# Mutating a minibinder against a Flavobacterium GOLD domain-containing protein

Target, a GOLD domain-containing protein from Flavobacterium: MKKIFLVLISFALLTSCANDDNASESCLSYSEAYVDTVEAIETADAIGFPFKVSFTVLNGCGDFGSFEETVAGNVVTVNVIAKYEGCICTEALEIKEAVYSFKPTTPGTYTLRFRTSEDTFITETVTAE

Starting binder: NLEGMSRSERRRRLREILRILEGMRAEVQDMLRRLRGQRSGEAMQMKAELEMILKGIIMAKARVQIMLMQ

Predicted complex (target, then binder):
């Protein structure tokens, strides 16, 4: 009986036991989510201008990740970044909510733009004193 | 519905549908904002119907977005 043949059988058995890779299974991704609705929250005593922002995630692993701001003068463009966590996700569309608090450092009239598609926005006007 | 449509033309058509759906969403939201604070039974019924329509539009937009990813 050849020694090489016994080694090959033993090696094959070891490889079949060790193939799952847990380290890469954080299964984490981020993508822009389009905003569905924006509603000003009117009763804040706090400094700032809070808005309830709703958006849709594309599967059951999705939830709120972050807001990204782009500032050009008095125009602030606000994008929602959804966070998808999990390796196995239901194919469910879900509406999520998060609060965006606009906190200008100087007085003035600001235009907030919440992206609702590639080329459309919900616009909110804020006057800071 | 056109099997011979190029990928770029399909995406163009889907973006147009998305634009239409966004226009409908904005109109329905304006109607809901106009009904805010009205407490009659008729107003409450109309709000409920508009909320249902709004959710339908939001779900349609999300489905078009999935199609754009394919």
């Amino acid at each position: 009986m050849k020694k090489i043949f016994l080694v090959l059988i033993s090696f094959a058995l070891l490889t079949s036991c060790a193939n799952d890779d847990n380290a890469s299974e954080s299964c984490l991704s981020y993508s822009e989510a389009y905003v569905d609705t924006v509603e000003a929250i009117e009763t804040a005593d706090a400094i700032g201008f809070p808005f309830k922002v709703s958006f849709t995630v594309l599967n059951g692993c999705g939830d709120f990740g972050s807001f990204e701001e782009t500032v050009a003068g008095n125009v602030v463009t606000v994008n929602v970044i959804a966070k998808y966590e999990g390796c196995i996700c239901t194919e469910a569309l879900e509406i999520k909510e998060a609060v965006y608090s606009f906190k200008p450092t100087t007085p003035g009239t600001y235009t907030l733009r919440f992206r609702t598609s590639e080329d459309t926005f919900i616009t909110e006007t804020v006057t800071a004193e | 519905n056109l099997e011979g449509m190029s990928r770029s033309e399909r995406r163009r058509r889907l973006r147009e549908i998305l634009r239409i759906l966004e226009g409908m969403r904005a109109e329905v939201q304006d109607m809901l904002r106009r009904l805010r604070g009205q407490r009659s039974g008729e107003a409450m019924q109309m709000k409920a119907e508009l909320e249902m329509i709004l959710k339908g539009i939001i779900m349609a937009k999300a489905r078009v977005q999935i199609m754009l990813m394919q």

All structures and binding outcomes here were computed, and none was measured.

Trial 1. The starting binder, the first reference, received tyrosine in place of Glu22 and tryptophan in place of Lys61. Glu22, on helix 1, had hydrogen-bonded to target Thr116 and lain against Thr120; Lys61, on helix 2, had hydrogen-bonded to the Thr116 backbone. Predicted affinity was far lower. No reliable binding pose emerged, and either bulky ring could have crowded this target loop.

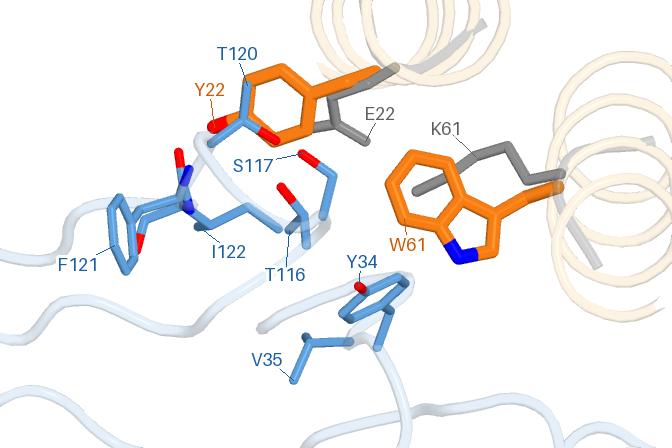
Tyrosine and tryptophan in place of Glu22 and Lys61, overlaid on the reference pose near target Thr116 and Thr120, with old side chains gray, new ones orange and target residues blue. Each close-up shows one of several predicted models, with close polar atoms joined by dashes; the discussion ignores those that don't recur across predictions.

Trial 2. Glutamine in place of Lys61 changed only the residue bonded to the target's Thr116 backbone. This was predicted to impair binding severely, and the binder could not be placed with confidence. Glutamine can donate hydrogen bonds too, so lysine's reach or charge probably mattered.

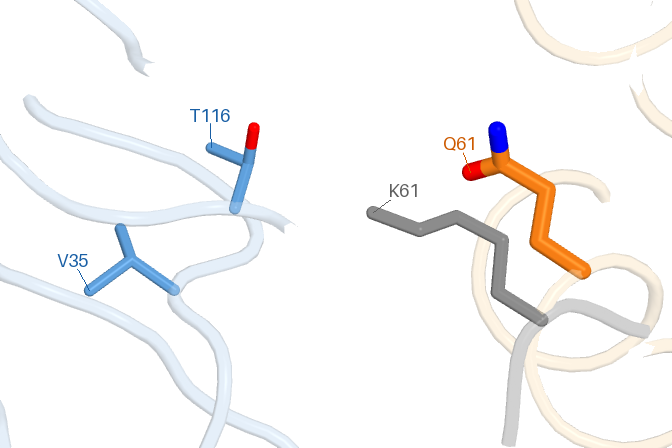
Glutamine in place of Lys61, with target Val35 and Thr116.

Trial 3. Helix 1 took arginine in place of Leu18, which had grazed target Ser117, and asparagine in place of Arg25, which had bonded to the target's Asp36 backbone and rested on Ile122. The variant underperformed badly in silico and had no dependable pose. Asparagine may have been too short, although Arg18 could also have been responsible.

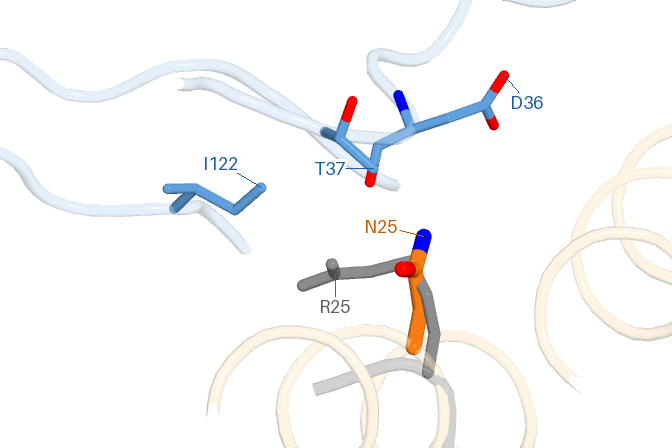
Asparagine in place of Arg25, overlaid on the reference pose near target Asp36 and Ile122.

Trial 4. Leucine went in place of both Glu22, the partner of target Thr116 and Thr120, and Ile66, which had packed against target Leu58. Predicted affinity increased, and this variant became the reference. Leu22 still lay on Thr120, while Leu66 only brushed target Leu58 and Leu93. Binder Lys61 gained a hydrogen bond to the target's Val35 backbone, a salt bridge with Asp36 and packing on Thr116, whereas binder Arg25 and Arg33 lost their bonds to the target backbone. Removing a nearby negative charge may have freed Lys61 to engage the target, but neither mutation was tested alone.

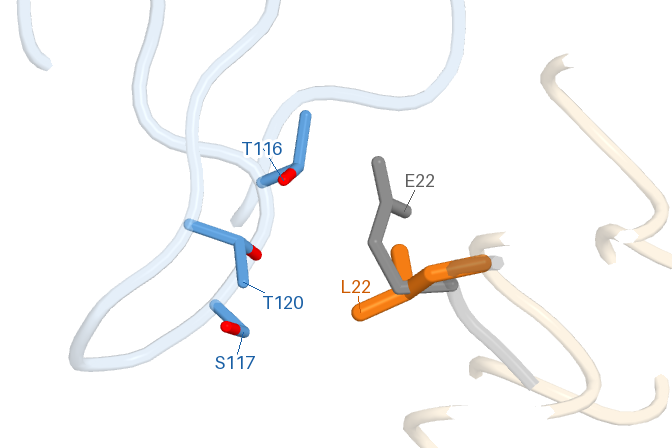
Leucine in place of Glu22, with target Thr116, Ser117 and Thr120.

Trial 5. Tyrosine was put in place of Lys61, which now linked target Val35, Asp36 and Thr116. Predicted affinity decreased sharply, leaving no credible pose. A neutral ring cannot form the salt bridge and probably fitted poorly among the backbone oxygens.

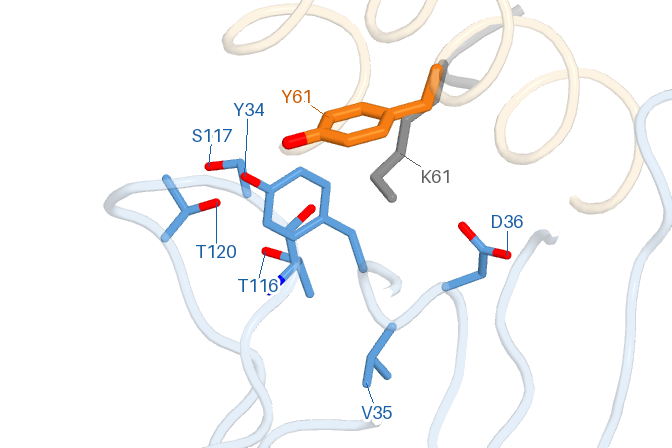
Tyrosine in place of Lys61, overlaid on the reference pose near target Val35, Asp36 and Thr116.

Trial 6. Tyrosine was next tried in place of Arg25, which rested on target Ile122. The mutation was expected to hurt greatly. The pose became uncertain, suggesting that a rigid ring could not stand in for a flexible, positive chain near the acidic target Asp36.

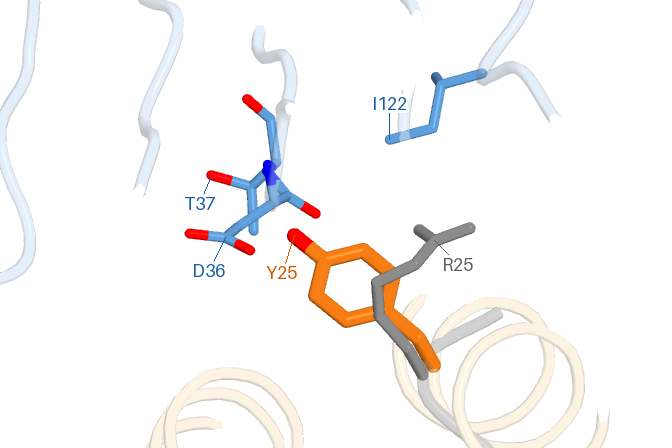
Tyrosine in place of Arg25, overlaid on the reference pose near target Asp36 and Ile122.

Trial 7. Farther along helix 1, tyrosine went in place of Arg33, which had only skimmed target Glu124. Predicted affinity was lower. Tyr33 made no lasting contact with the target, so even a loose attraction between opposite charges may have been useful.

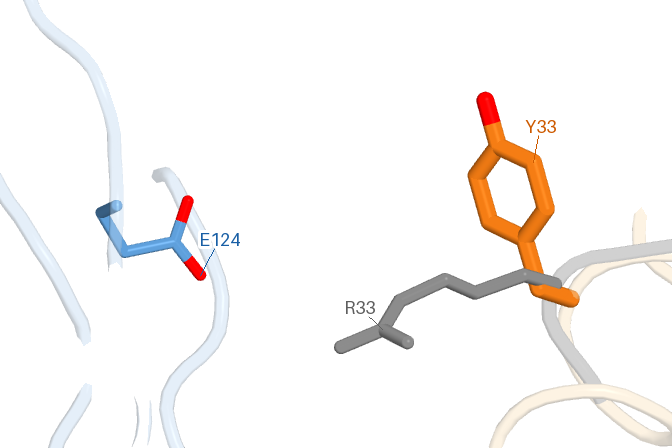
Tyrosine in place of Arg33, with target Glu124.

Trial 8. Asparagine in place of Arg11, which had no stable target contact, accompanied arginine in place of Lys61, the link to target Val35, Asp36 and Thr116. The pair was predicted to impair binding heavily. Asn11 likewise stayed clear of the target. Arg61 kept the salt bridge but neither backbone bond, and binder Gln65 lost its own bond to the Thr116 backbone. Charge alone seemed insufficient at position 61, though a contribution from Asn11 could not be excluded.

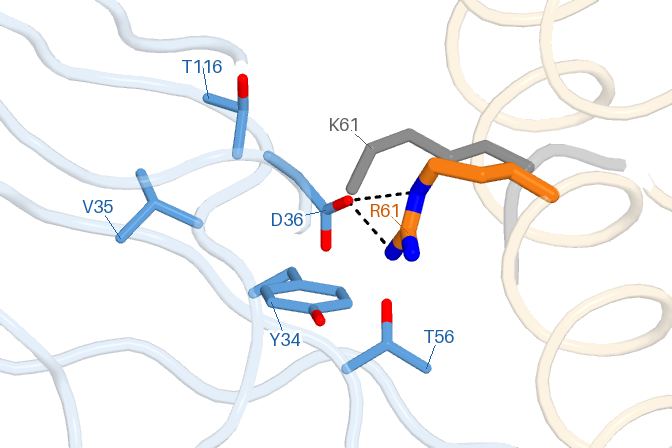
Arginine in place of Lys61, with target Val35, Asp36 and Thr116.

Trial 9. Helix 2 received histidine in place of Lys61 and valine in place of Gln65. Both old residues had bonded to the target's Thr116 backbone, and Gln65 had also packed against target Tyr34. The variant underperformed in silico. It adopted a different pose, with His61 on target Leu93 and Val65 making no persistent contact, perhaps because the polar links that had positioned the helix were gone.

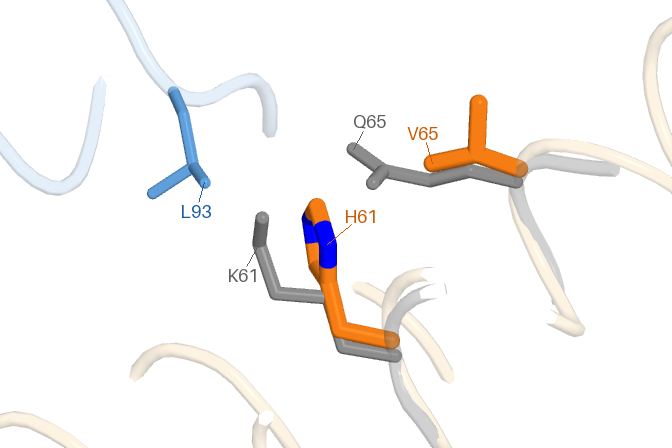
Histidine and valine in place of Lys61 and Gln65 near target Leu93, with the old binder overlaid on the new pose.

Trial 10. Near the end of helix 2, phenylalanine went in place of Met69, which had lain against target Leu58. Predicted affinity decreased. Phe69 packed against target Tyr34 instead, so methionine's flexible chain probably suited Leu58 better than a ring did.

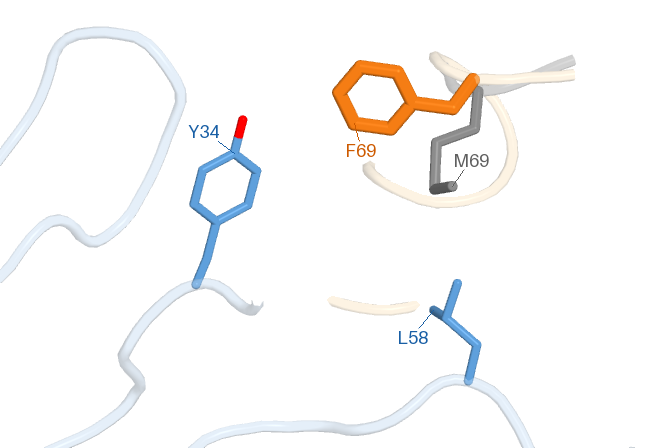
Phenylalanine in place of Met69, with target Tyr34 and Leu58.

Trial 11. Phenylalanine in place of Leu18, at the fringe of target Ser117, was combined with lysine in place of Ala62, which had sat against target Thr56 and Leu93. Predicted affinity was much lower, and no trustworthy pose was found. A long, charged chain plausibly overfilled alanine's small space, but Phe18 may also have interfered.

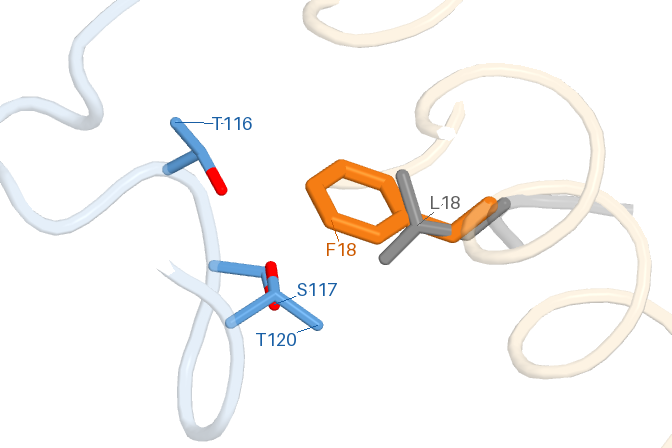
Phenylalanine in place of Leu18, overlaid on the reference pose near target Thr116, Ser117 and Thr120.

Trial 12. Glutamate went in place of both Lys61 and Gln65, the two residues bonded to the target's Thr116 backbone. This was expected to hurt substantially, and the model settled on no clear pose. Glutamate cannot normally donate hydrogen bonds to backbone oxygens, and the added negative charge probably repelled target Asp36.

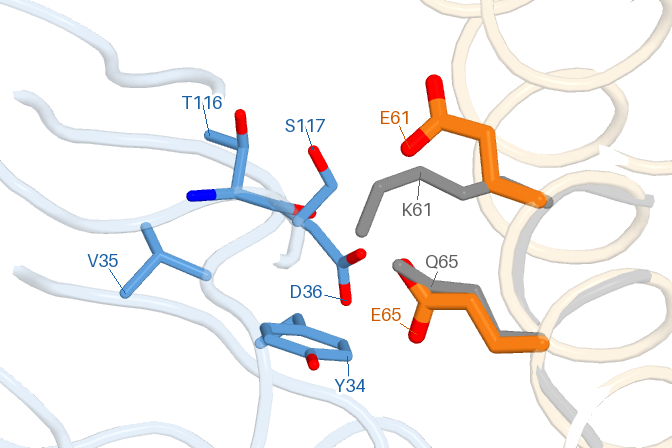
Glutamate in place of Lys61 and Gln65, overlaid on the reference pose near target Tyr34, Asp36 and Thr116.

Trial 13. Methionine in place of Arg25 and leucine in place of Gln29 changed the helix 1 residues lying on target Ile122 and Thr37, respectively. The reference outperformed this variant in silico. Met25 only grazed target Asp36, and Leu29 only grazed Thr37. Nonpolar side chains apparently gained little on these partly polar target strands.

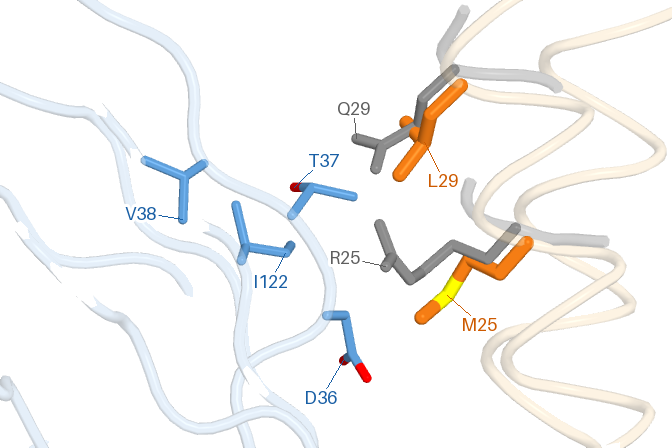
Methionine and leucine in place of Arg25 and Gln29, with target Asp36, Thr37 and Ile122.

Trial 14. Proline went in place of Leu22, which had packed against target Thr120, and arginine in place of Gln29, which had touched target Thr37. A large decrease in predicted affinity followed, with no convincing pose. Proline lacks the backbone NH that a helix needs and may have distorted helix 1, so Arg29 could not be judged separately.

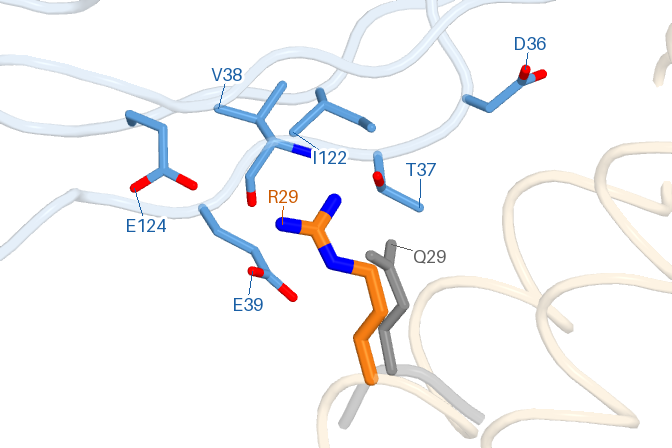
Arginine in place of Gln29, overlaid on the reference pose near target Thr37, Glu39 and Glu124.

Trial 15. The binder took phenylalanine in place of Arg15, in light contact with target Glu118, and valine in place of Ile58, which had packed against target Asp36 and Ile95. Together they were predicted to impair binding greatly. The pose was unresolved; a lost charge attraction, looser packing from the shorter valine, or both could have been the cause.

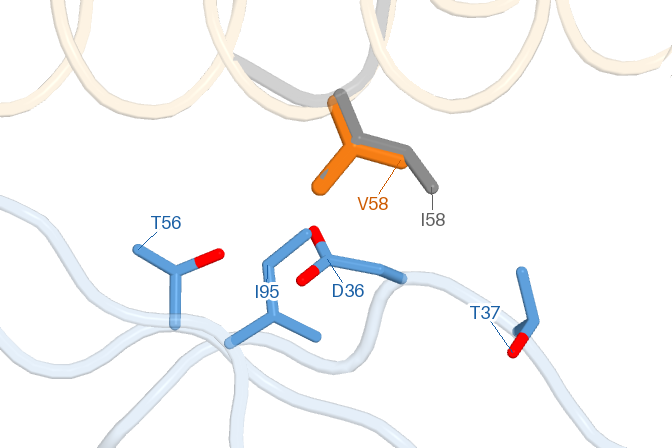
Valine in place of Ile58, overlaid on the reference pose near target Asp36 and Ile95.

Trial 16. Threonine in place of Leu18, beside target Ser117, came with lysine in place of Arg25, on target Ile122. Predicted affinity was lower. The pose shifted: Thr18 still brushed Ser117, Lys25 bonded to the target's Asp36 backbone, and binder Arg11 formed a salt bridge with target Glu118. However, binder Lys61 lost its Val35 bond and Thr116 packing, and binder Gln65 lost its Thr116 bond. Those losses on helix 2 seemed to outweigh the gains on helix 1.

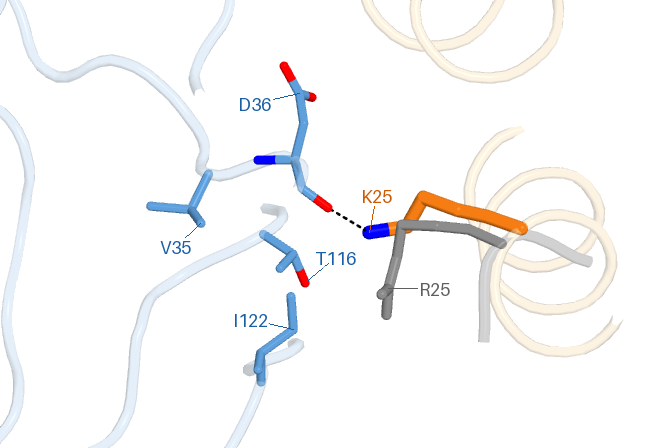
Lysine in place of Arg25, with target Asp36 and Ile122.

Trial 17. Histidine went in place of Gln65, which had packed against target Tyr34 and bonded to the target's Thr116 backbone. Predicted affinity was higher, making this the new reference. His65 kept the Tyr34 contact without the hydrogen bond. Binder Arg25 regained its bond to the Asp36 backbone and added one to Thr116, while binder Leu66 packed against target Leu93 as binder Arg63 left it. The histidine ring may have suited Tyr34 and let both helices settle more favorably.

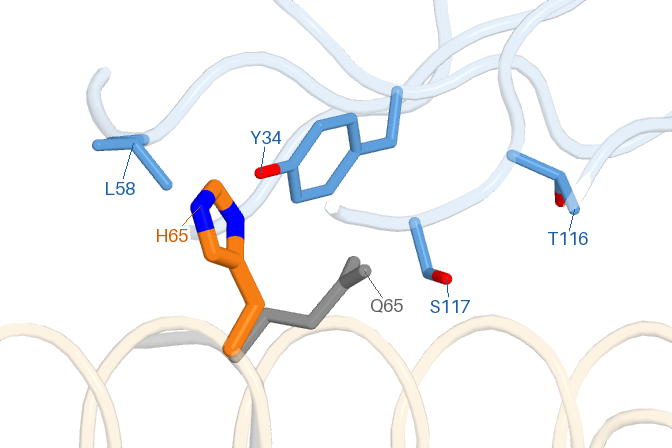
Histidine in place of Gln65, with target Tyr34, Leu58 and Thr116.

This last reference was the best design overall, carrying Leu22 and Leu66 from trial 4 and His65 from trial 17. It far outperformed the starting binder in silico, and its interface was modelled with confidence.

Final binder: NLEGMSRSERRRRLREILRILLGMRAEVQDMLRRLRGQRSGEAMQMKAELEMILKGIIMAKARVHLMLMQ

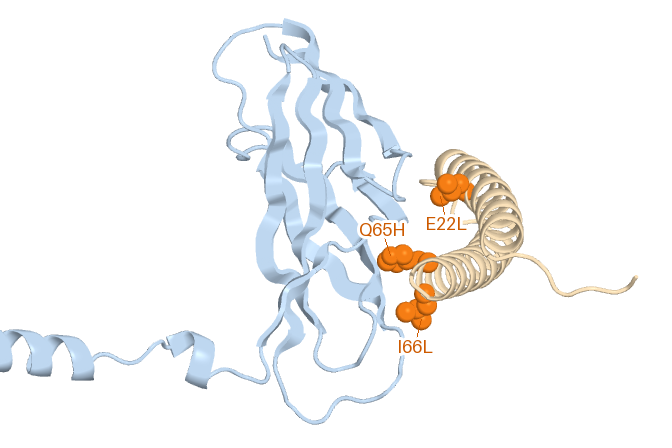
The final complex, with the target pale blue, the binder pale orange and side chains that differ from the start as orange spheres.

The predictions favored two positive anchors on the binder. Lys61 bridged the target's Val35 and Thr116 backbones while pairing with Asp36, and Arg25 bonded to the Asp36 backbone and to Thr116 while resting on Ile122. Every variant that replaced either had lower predicted affinity, even those that kept the charge, although many carried a second mutation. Arginines at binder positions 15 and 33, near target Glu118 and Glu124, also seemed worth keeping.

Around these anchors, the predictions favored close nonpolar packing. Binder Ile58 and Met59 covered target Ile95, a small Ala62 fitted against target Thr56 and Leu93, and Leu66 and Met69 met target Leu58. Binder Leu22 lay on target Thr120, and His65 on target Tyr34. The changes they argued against were aromatic rings at binder positions 25, 33, 61 and 69 and, less certainly because the mutations came in pairs, negative charge near target Asp36, a long side chain at position 62 and proline within helix 1.